Designing a nanobody against a Nitrososphaerota carbonic anhydrase

The target is carbonic anhydrase from Nitrososphaerota: MPHSNKFCTSVGCMDGRIQLPIIHWLKEKHNVSYVDTITEPGLDKLFANSFKMQEIKSKVSISVNAHGSKLILVSGHHDCAGNPVSEKEHVEHIKNTVKTIESWKLPVKVIGAWVNEDWELEIL

The starting nanobody, numbered sequentially rather than by an antibody scheme, is the first template: QVQLVESGGALVQPGGSLRLSCAASGFIFSFHGMRWYRQAPGKEREWVAGISAYYSETKYEDSVKGRFTISRDDARNTVYLQMNSLKPEDTAVYYCAKRILELRGGEEFYWGQGTQVTVSS

Computed backbone of the complex, before any changes:
């Protein structure tokens, strides 16, 4: 089966308001057909929670190894109930989550994004 | 190639109304927020209004709140600016804009050619 950029992986908050903005950005900018969506409430804050990150890792590994995802997008967003901190703190949390995922040494590119108050992605 | 074409600018008397249109092409219109800016002679271009791609969210610069209404028609790839109770200080070239969101901190936009609105007192 060809895995030539048909899939990518989204890792972010479960908030329903960000899913379409993220999926649309990924489909338009990275020309993917499908976005495997992995969520936790306020996910970007979990970068140092080894239990939660291990659960996320198992799901990411399926997306990468079974679907051939070559790109992982990690996001946080404005007005996040699961991580009710400032935009500046969110950006640091997202960057730290990117570092954690990069430490898994999967053959993928990992990028971070902030979903702003206009529901547009700002790539970190 | 992204193209934005504004139309509907005219000369009007104070208190009058105009509706501006911006026809968009070269991108998936429904995925993107759209914005109106204006530039008066000798002044910097300033933001007027924005409409998100989602959730019917609109935002307005304080001086136009209650007088201007931004809207969109995704089936026609068109964004509108309904301008009521026009004042001489609304005189400007009006531009629609699409943000180019490549990196955080980037503030680049695709712009149309603009449409002239003149409110003569």
């Amino acid at each position: 089966m060809p895995h030539s950029n048909k899939f990518c992986t989204s890792v972010g908050c479960m908030d329903g308001r960000i899913q379409l903005p993220i999926i649309h950005w990924l489909k338009e900018k990275h020309n993917v057909s499908y976005v495997d969506t992995i969520t936790e409430p306020g996910l970007d804050k979990l970068f140092a929670n080894s239990f939660k990150m291990q659960e996320i890792k198992s799901k990411v590994s399926i997306s990468v190894n079974a679907h051939g995802s070559k790109l992982i997008l990690v996001s946080g967003h404005h007005d996040c109930a699961g991580n009710p901190v400032s935009e500046k703190e969110h950006v640091e949390h997202i960057k730290n989550t990117v570092k954690t995922i990069e430490s898994w040494k999967l053959p993928v590119k990992v990028i971070g994004a902030w979903v702003n108050e206009d529901w547009e992605l700002e790539i970190l | 190639q992204v193209q934005l074409v504004e139309s509907g600018g005219a000369l009007v008397q104070p208190g009058g109304s105009l509706r501006l249109s911006c026809a968009a092409s070269g991108f998936i219109f429904s995925f993107h927020g759209m914005r109106w800016y204006r530039q008066a002679p000798g002044k910097e271009r300033e933001w007027v209004a924005g409409i998100s791609a989602y959730y019917s969210e609109t935002k307005y610069e304080d001086s136009v709140k209650g007088r201007f209404t931004i809207s969109r028609d995704d089936a026609r790839n068109t964004v509108y600016l309904q301008m009521n109770s026009l004042k001489p200080e609304d005189t400007a070239v009006y531009y629609c804009a699409k943000r180019i969101l490549e990196l955080r901190g980037g503030e680049e936009f695709y712009w149309g050619q603009g449409t002239q609105v003149t409110v003569s007192s």

All structures and outcomes here are computed predictions, with no binding measurements behind them.

1. Problem: The binder's H32, in CDR1, hydrogen-bonds to target E28. Its Y54, in CDR2, lies against target L20, P21 and H24 and hydrogen-bonds to H24. What does H32M+Y54H do? Solution: Predicted affinity falls, so the template stays. M32 only grazes E28, and H54 keeps the hydrogen bond to H24 but loses the packing there. Either loss could be responsible.

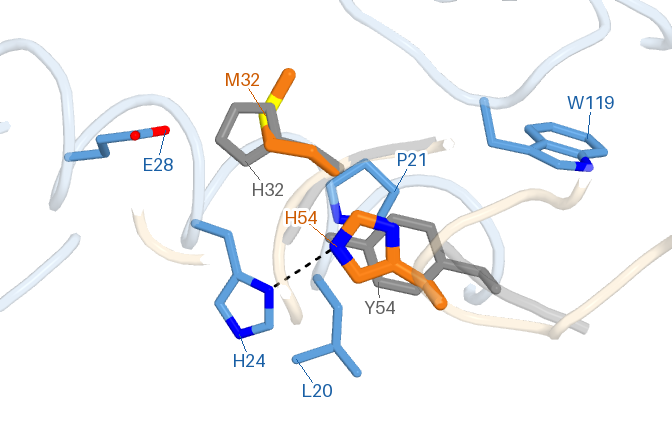
H32M+Y54H, with old side chains in gray, new ones in orange, and target L20, P21, H24, E28 and W119 in blue. These views use one predicted model apiece and draw its polar contacts as dashes; the text counts only contacts that most of the models share.

2. Problem: E102, in the binder's CDR3, forms a salt bridge with target K29. What happens when E102V removes the charge? Solution: Predicted affinity is about the same, and the mutation is not kept. Valine brushes target E122 and I123, while binder L101 gains contact with target W25. Binder R104 stops packing against E122, and binder E107 comes near that like charge. Gains and losses may cancel.

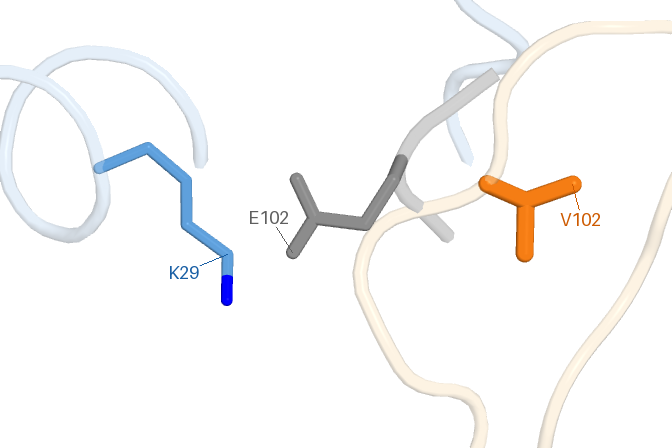
E102V, shown with target K29.

3. Problem: The binder's R99, also in CDR3, pairs with the acidic target residue E122. How does R99L fare? Solution: It is predicted to weaken binding. The salt bridge disappears, leucine hardly reaches target E120, and binder H32 no longer rests against target E28. A nonpolar side chain may be poorly suited to this acidic patch.

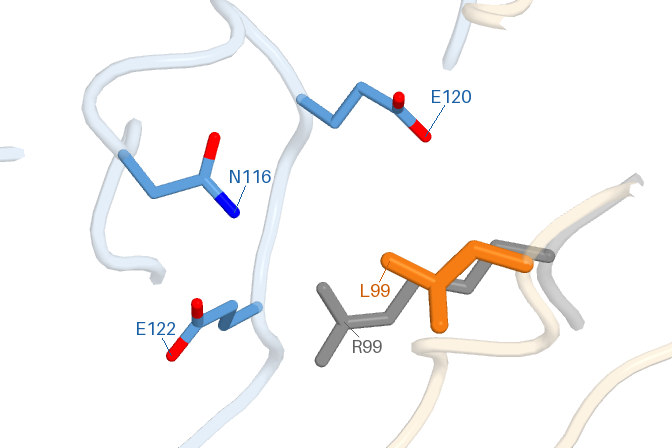
R99L beside target N116, E120 and E122.

4. Problem: What if R99N replaces the same partner of target E122 with a small, neutral, polar residue? Solution: The candidate scores level with the template, which keeps R99. Asparagine also loses the salt bridge and only skims target E120, but binder H32 retains its packing. This suggests that the bridge is dispensable when the replacement is polar.

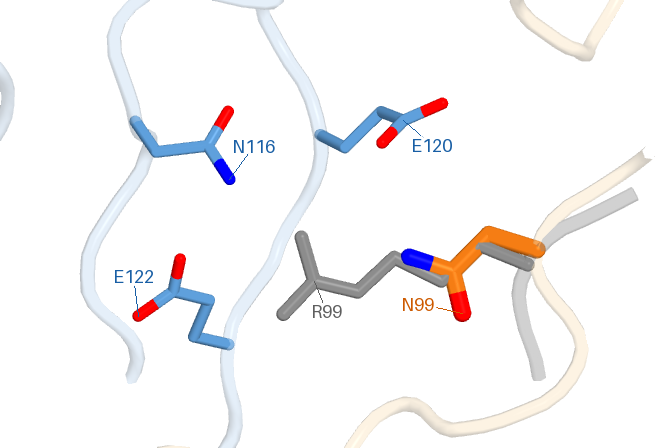
R99N with target N116, E120 and E122.

5. Problem: E102I puts a larger branched side chain in place of the glutamate that pairs with target K29. What follows? Solution: Predicted affinity hardly moves, and the template stands. Isoleucine makes only glancing contact with target I123. As with valine, the bridge to K29 appears to contribute little overall.

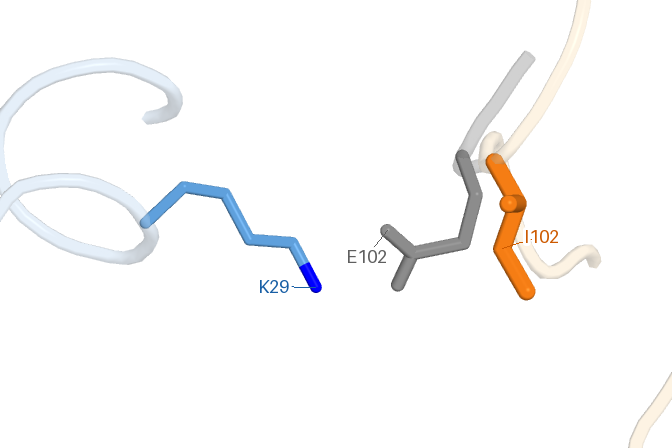
E102I, shown with target K29.

6. Problem: R99V exchanges the arginine that reaches target E122 for a short, branched residue. Which way does the prediction go? Solution: The mutation is expected to hurt. Valine has no stable target contact, binder H32 loses its packing against target E28, and binder R35 loses its salt bridge to target E120. Taken with leucine and asparagine, this suggests that polarity matters more than charge at position 99.

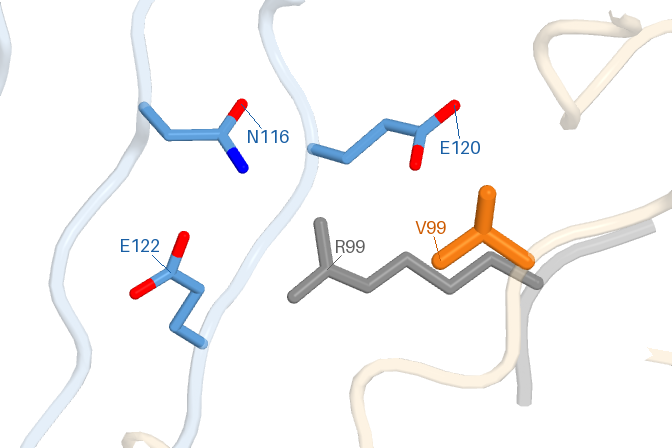
R99V alongside target N116, E120 and E122.

7. Problem: The binder's Y55, in CDR2, sits against target R17 and W119 and hydrogen-bonds to the R17 backbone. What does removing its hydroxyl with Y55F do? Solution: Predicted binding is essentially unchanged, and Y55 stays. Phenylalanine loses the hydrogen bond but preserves the ring contacts, while binder K59 gains a hydrogen bond to the backbone of target E117. The ring may do most of the work, or the new bond may compensate.

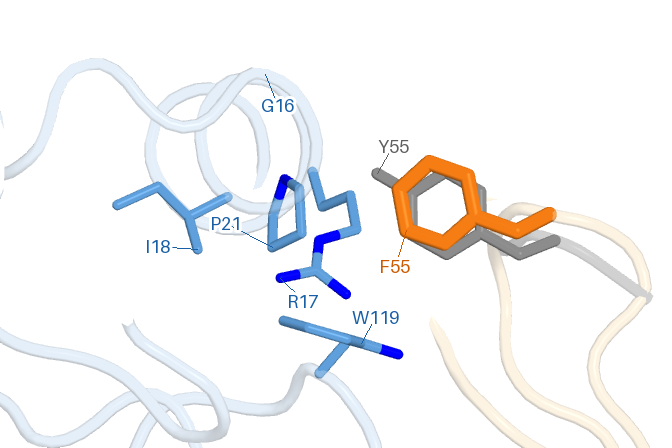
Y55F among target G16, R17, I18, P21 and W119.

8. Problem: The ring of binder Y54 covers target L20, P21 and H24. What is the effect of Y54K? Solution: Predicted affinity decreases. Lysine retains only the contact with L20. Elsewhere, binder K59 bonds to the backbone of target E117, and binder E107 approaches the like-charged target E122. A flexible, charged chain probably covers this largely nonpolar helical surface less well than a broad ring.

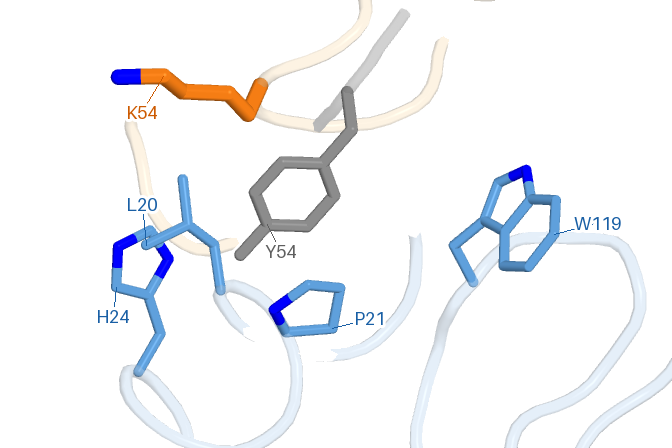
Y54K with target L20, P21, H24 and W119.

9. Problem: The binder's R104, in CDR3, forms salt bridges with target E87 and E122, lies against V91 and L124, and shares a backbone hydrogen bond with I123. Binder E102 still pairs with target K29. How does E102V+R104Y compare? Solution: It scores above the template and replaces it. Y104 gives up the salt bridges but keeps the packing and backbone bond, hydrogen-bonds to E87 and reaches target W114. V102 touches the target only lightly, and binder H32 loses its packing against target E28. Since E102V alone is neutral, the tyrosine's fit in this partly hydrophobic site probably explains the gain, though the mutations could cooperate.

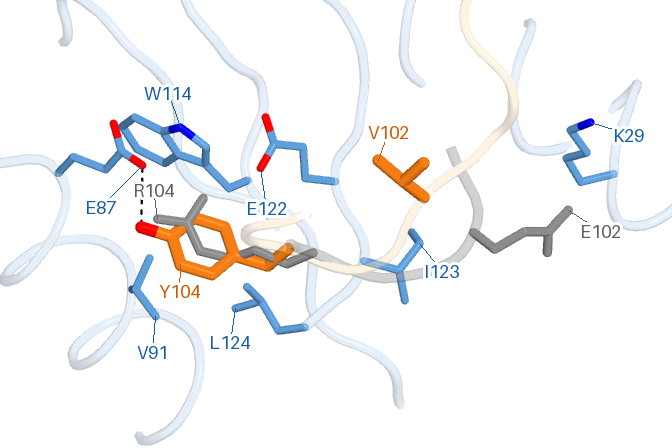
E102V+R104Y with target K29, E87, V91, W114, E122, I123 and L124.

10. Problem: F109, in the binder's CDR3, has no lasting contact with the target. What should we expect from F109L? Solution: Predicted affinity rises, and the mutation joins the template. Leucine makes no lasting contact either, but the interface shifts. Binder S52 settles against target D118, binder A53 forms a backbone-to-backbone hydrogen bond with D118, and binder H32 switches its hydrogen bond from target E28 to E120. Salt bridges from binder R35 to E120 and from binder K59 to D118 are lost. The effect seems indirect, perhaps a change in how the loops sit.

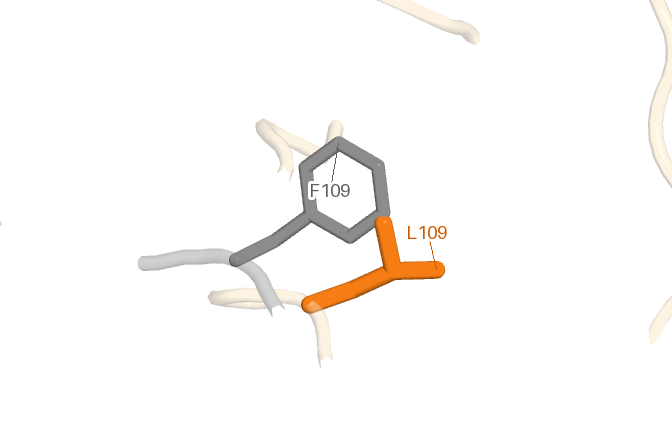
F109L, with no target residue near enough to draw.

11. Problem: In this template, F31 of CDR1 leans on target H24. What does F31R bring? Solution: It is predicted to strengthen binding and is carried forward. Arginine still lies against H24, now hydrogen-bonds to it, and forms a salt bridge with target E28. Its long chain plausibly replaces the ring's packing while its charged tip suits the polar part of this helix.

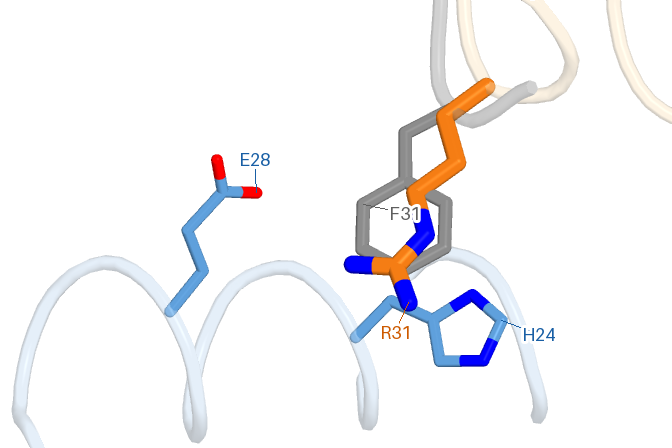
F31R beside target H24 and E28.

12. Problem: Binder Y104 hydrogen-bonds to target E87 and nestles among V91, W114, E122 and L124. How does Y104V do? Solution: This candidate scores below the template. Valine loses E87 but keeps the other packing and the backbone bond to target I123. The backbone of neighbouring binder G105 also loses a hydrogen bond to E122. Valine is probably too short to span the site.

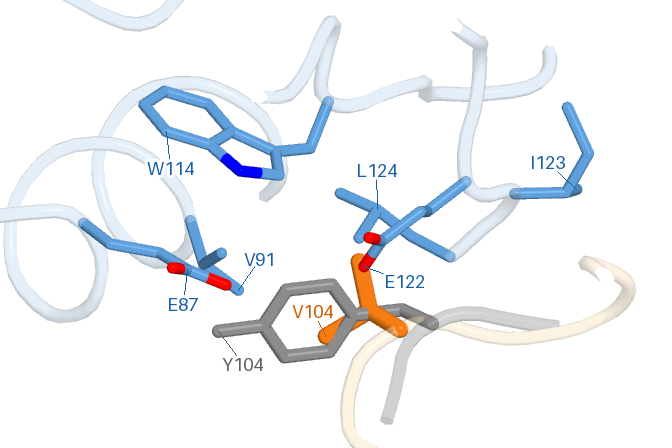
Y104V among target E87, V91, W114, E122, I123 and L124.

13. Problem: Y104R restores the original arginine in place of the ring that touches target E87, W114 and E122. What happens in the present template? Solution: Predicted affinity falls. Salt bridges to E87 and E122 return, but packing against W114 and E122 goes. So do the bond from binder G105 to E122 and the contact of binder L101 with target E120. Charge pairing apparently does not make up for the tyrosine's fit.

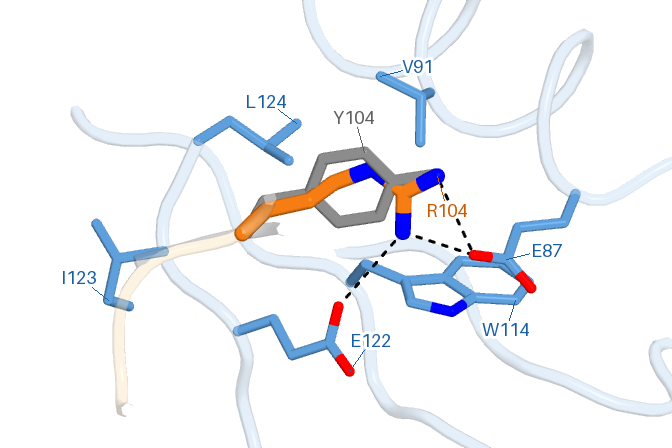
Y104R with target E87, V91, W114, E122, I123 and L124.

14. Problem: The binder's I51, in CDR2, only grazes target D118. What does a positive charge there, I51K, do? Solution: Predicted affinity decreases sharply. Lysine finds no stable partner on the target, binder S52 and A53 lose their hold on D118, and binder R31 loses its hydrogen bond to target H24. New links from binder H32 to target E28 and binder R99 to target E120 do not compensate. This position usually faces into a nanobody's core, so a buried charge may distort CDR2.

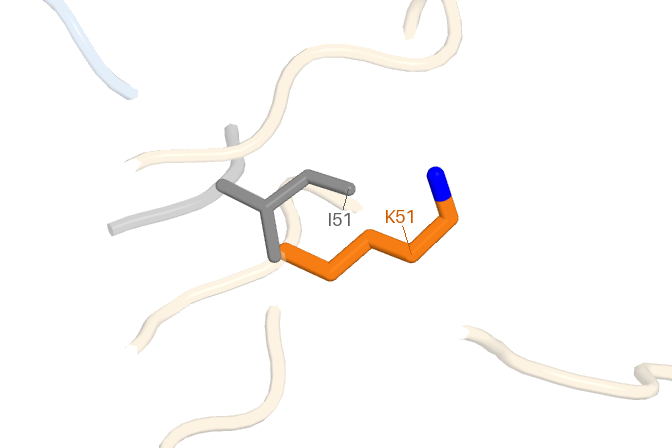
I51K, with no target residue close enough to show.

15. Problem: Binder H32 is modelled here as making only light contact with target E120. What comes of H32K? Solution: The candidate scores about the same as the template and is not adopted. Lysine does form a salt bridge with E120. The cost of stripping water from the charges may offset their attraction.

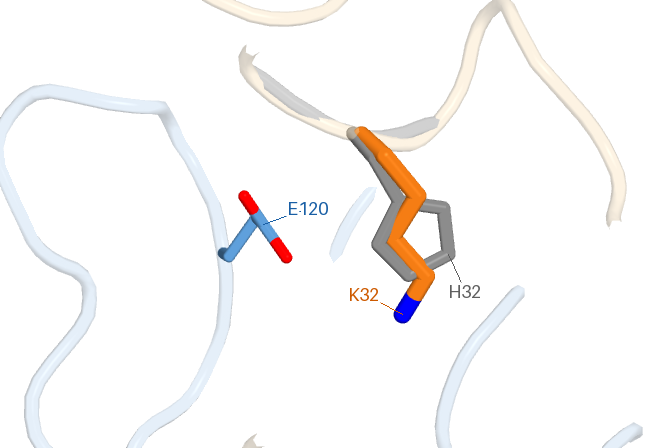
H32K beside target E120.

16. Problem: Binder Y104 offers its hydroxyl to target E87 and its ring to V91, W114, E122 and L124. What does Y104F change? Solution: It is expected to hurt. Phenylalanine keeps the ring contacts and the backbone bond to target I123, but cannot hydrogen-bond to E87. Binder L101 loses its packing against target E120, and binder G105 its bond to E122. The hydroxyl seems to matter, perhaps by holding the loop in place.

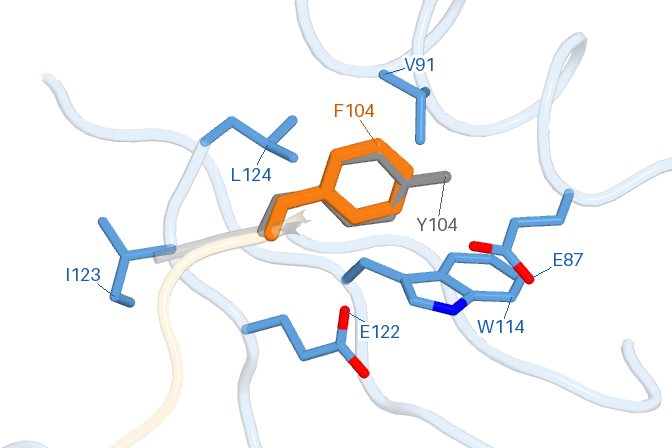
Y104F among target E87, V91, W114, E122, I123 and L124.

17. Problem: Y104M puts a flexible, nonpolar chain where tyrosine spans the target site from E87 to L124. How does it fare? Solution: The mutation is predicted to weaken binding. Methionine rests against only target E122 and L124, and both the backbone bond to target I123 and the bond from binder G105 to E122 disappear. Hydrophobicity alone appears insufficient here.

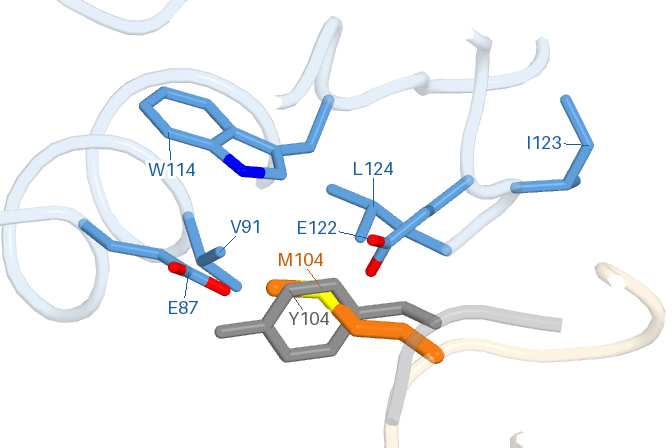
Y104M with target E87, V91, W114, E122, I123 and L124.

18. Problem: The binder's I28, in CDR1, brushes the target's E28, while binder Y104 occupies the site around target E87 and W114. What does I28T+Y104R do? Solution: It scores below the template, and neither mutation is kept. Threonine makes no steady target contact. Arginine again bridges to target E87 and E122 but misses W114, and binder G105 loses its bond to E122. Y104R is unfavorable alone and probably explains the result, leaving the effect of I28T unknown.

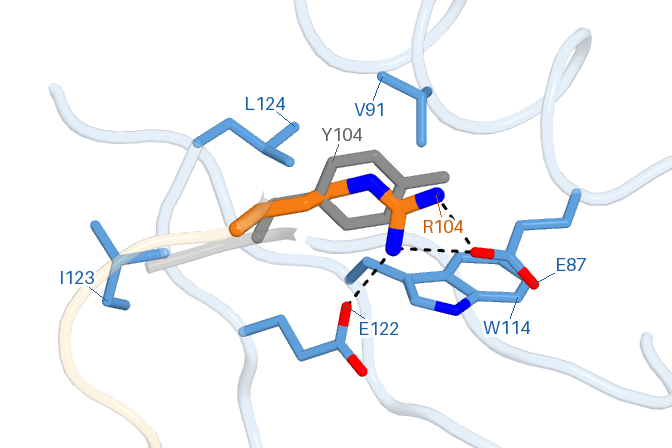
Y104R alongside target E87, V91, W114, E122, I123 and L124.

The best design carries F31R+E102V+R104Y+F109L, scores far above the starting nanobody and has a confidently predicted interface: QVQLVESGGALVQPGGSLRLSCAASGFIFSRHGMRWYRQAPGKEREWVAGISAYYSETKYEDSVKGRFTISRDDARNTVYLQMNSLKPEDTAVYYCAKRILVLYGGEELYWGQGTQVTVSS

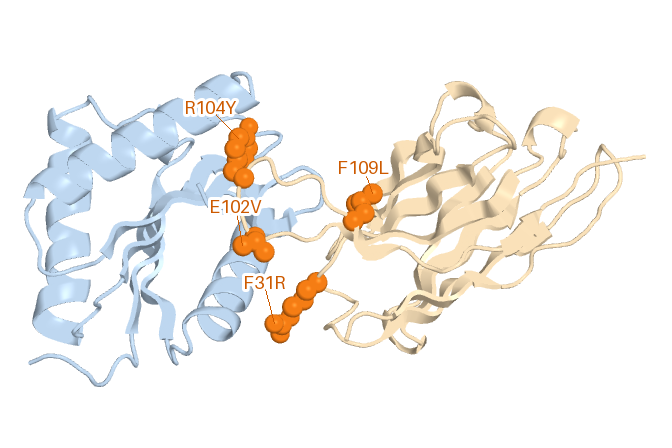
The final complex, with the target in pale blue, the binder in pale orange and the side chains that differ from the start as orange spheres.

What, then, does this target want from a binder? The predictions favor tyrosine at binder position 104, with its ring against target V91, W114, E122 and L124, its hydroxyl on E87 and its backbone paired with I123. Along the target helix from L20 to E28, they favor arginine at binder position 31 and tyrosine at 54. Position 55 covers target R17 and W119 about equally well with tyrosine or phenylalanine.

The target's acidic stretch is held by backbone hydrogen bonds from binder G33, A53 and G105, by contacts from binder S52, E57 and L101, and by salt bridges from binder K59 and R99 to target E117 and E122, respectively. Position 99 does best with a polar side chain, 102 accepts glutamate, valine or isoleucine, and 109 favors leucine over phenylalanine despite making no steady contact.

The predictions argue against lysine at binder positions 51 and 54, leucine or valine at 99, and every replacement tried for Y104. They also caution against judging a mutation by its salt bridges, since an added charge pair does not reliably raise predicted affinity, especially when packing or backbone hydrogen bonds are lost in exchange.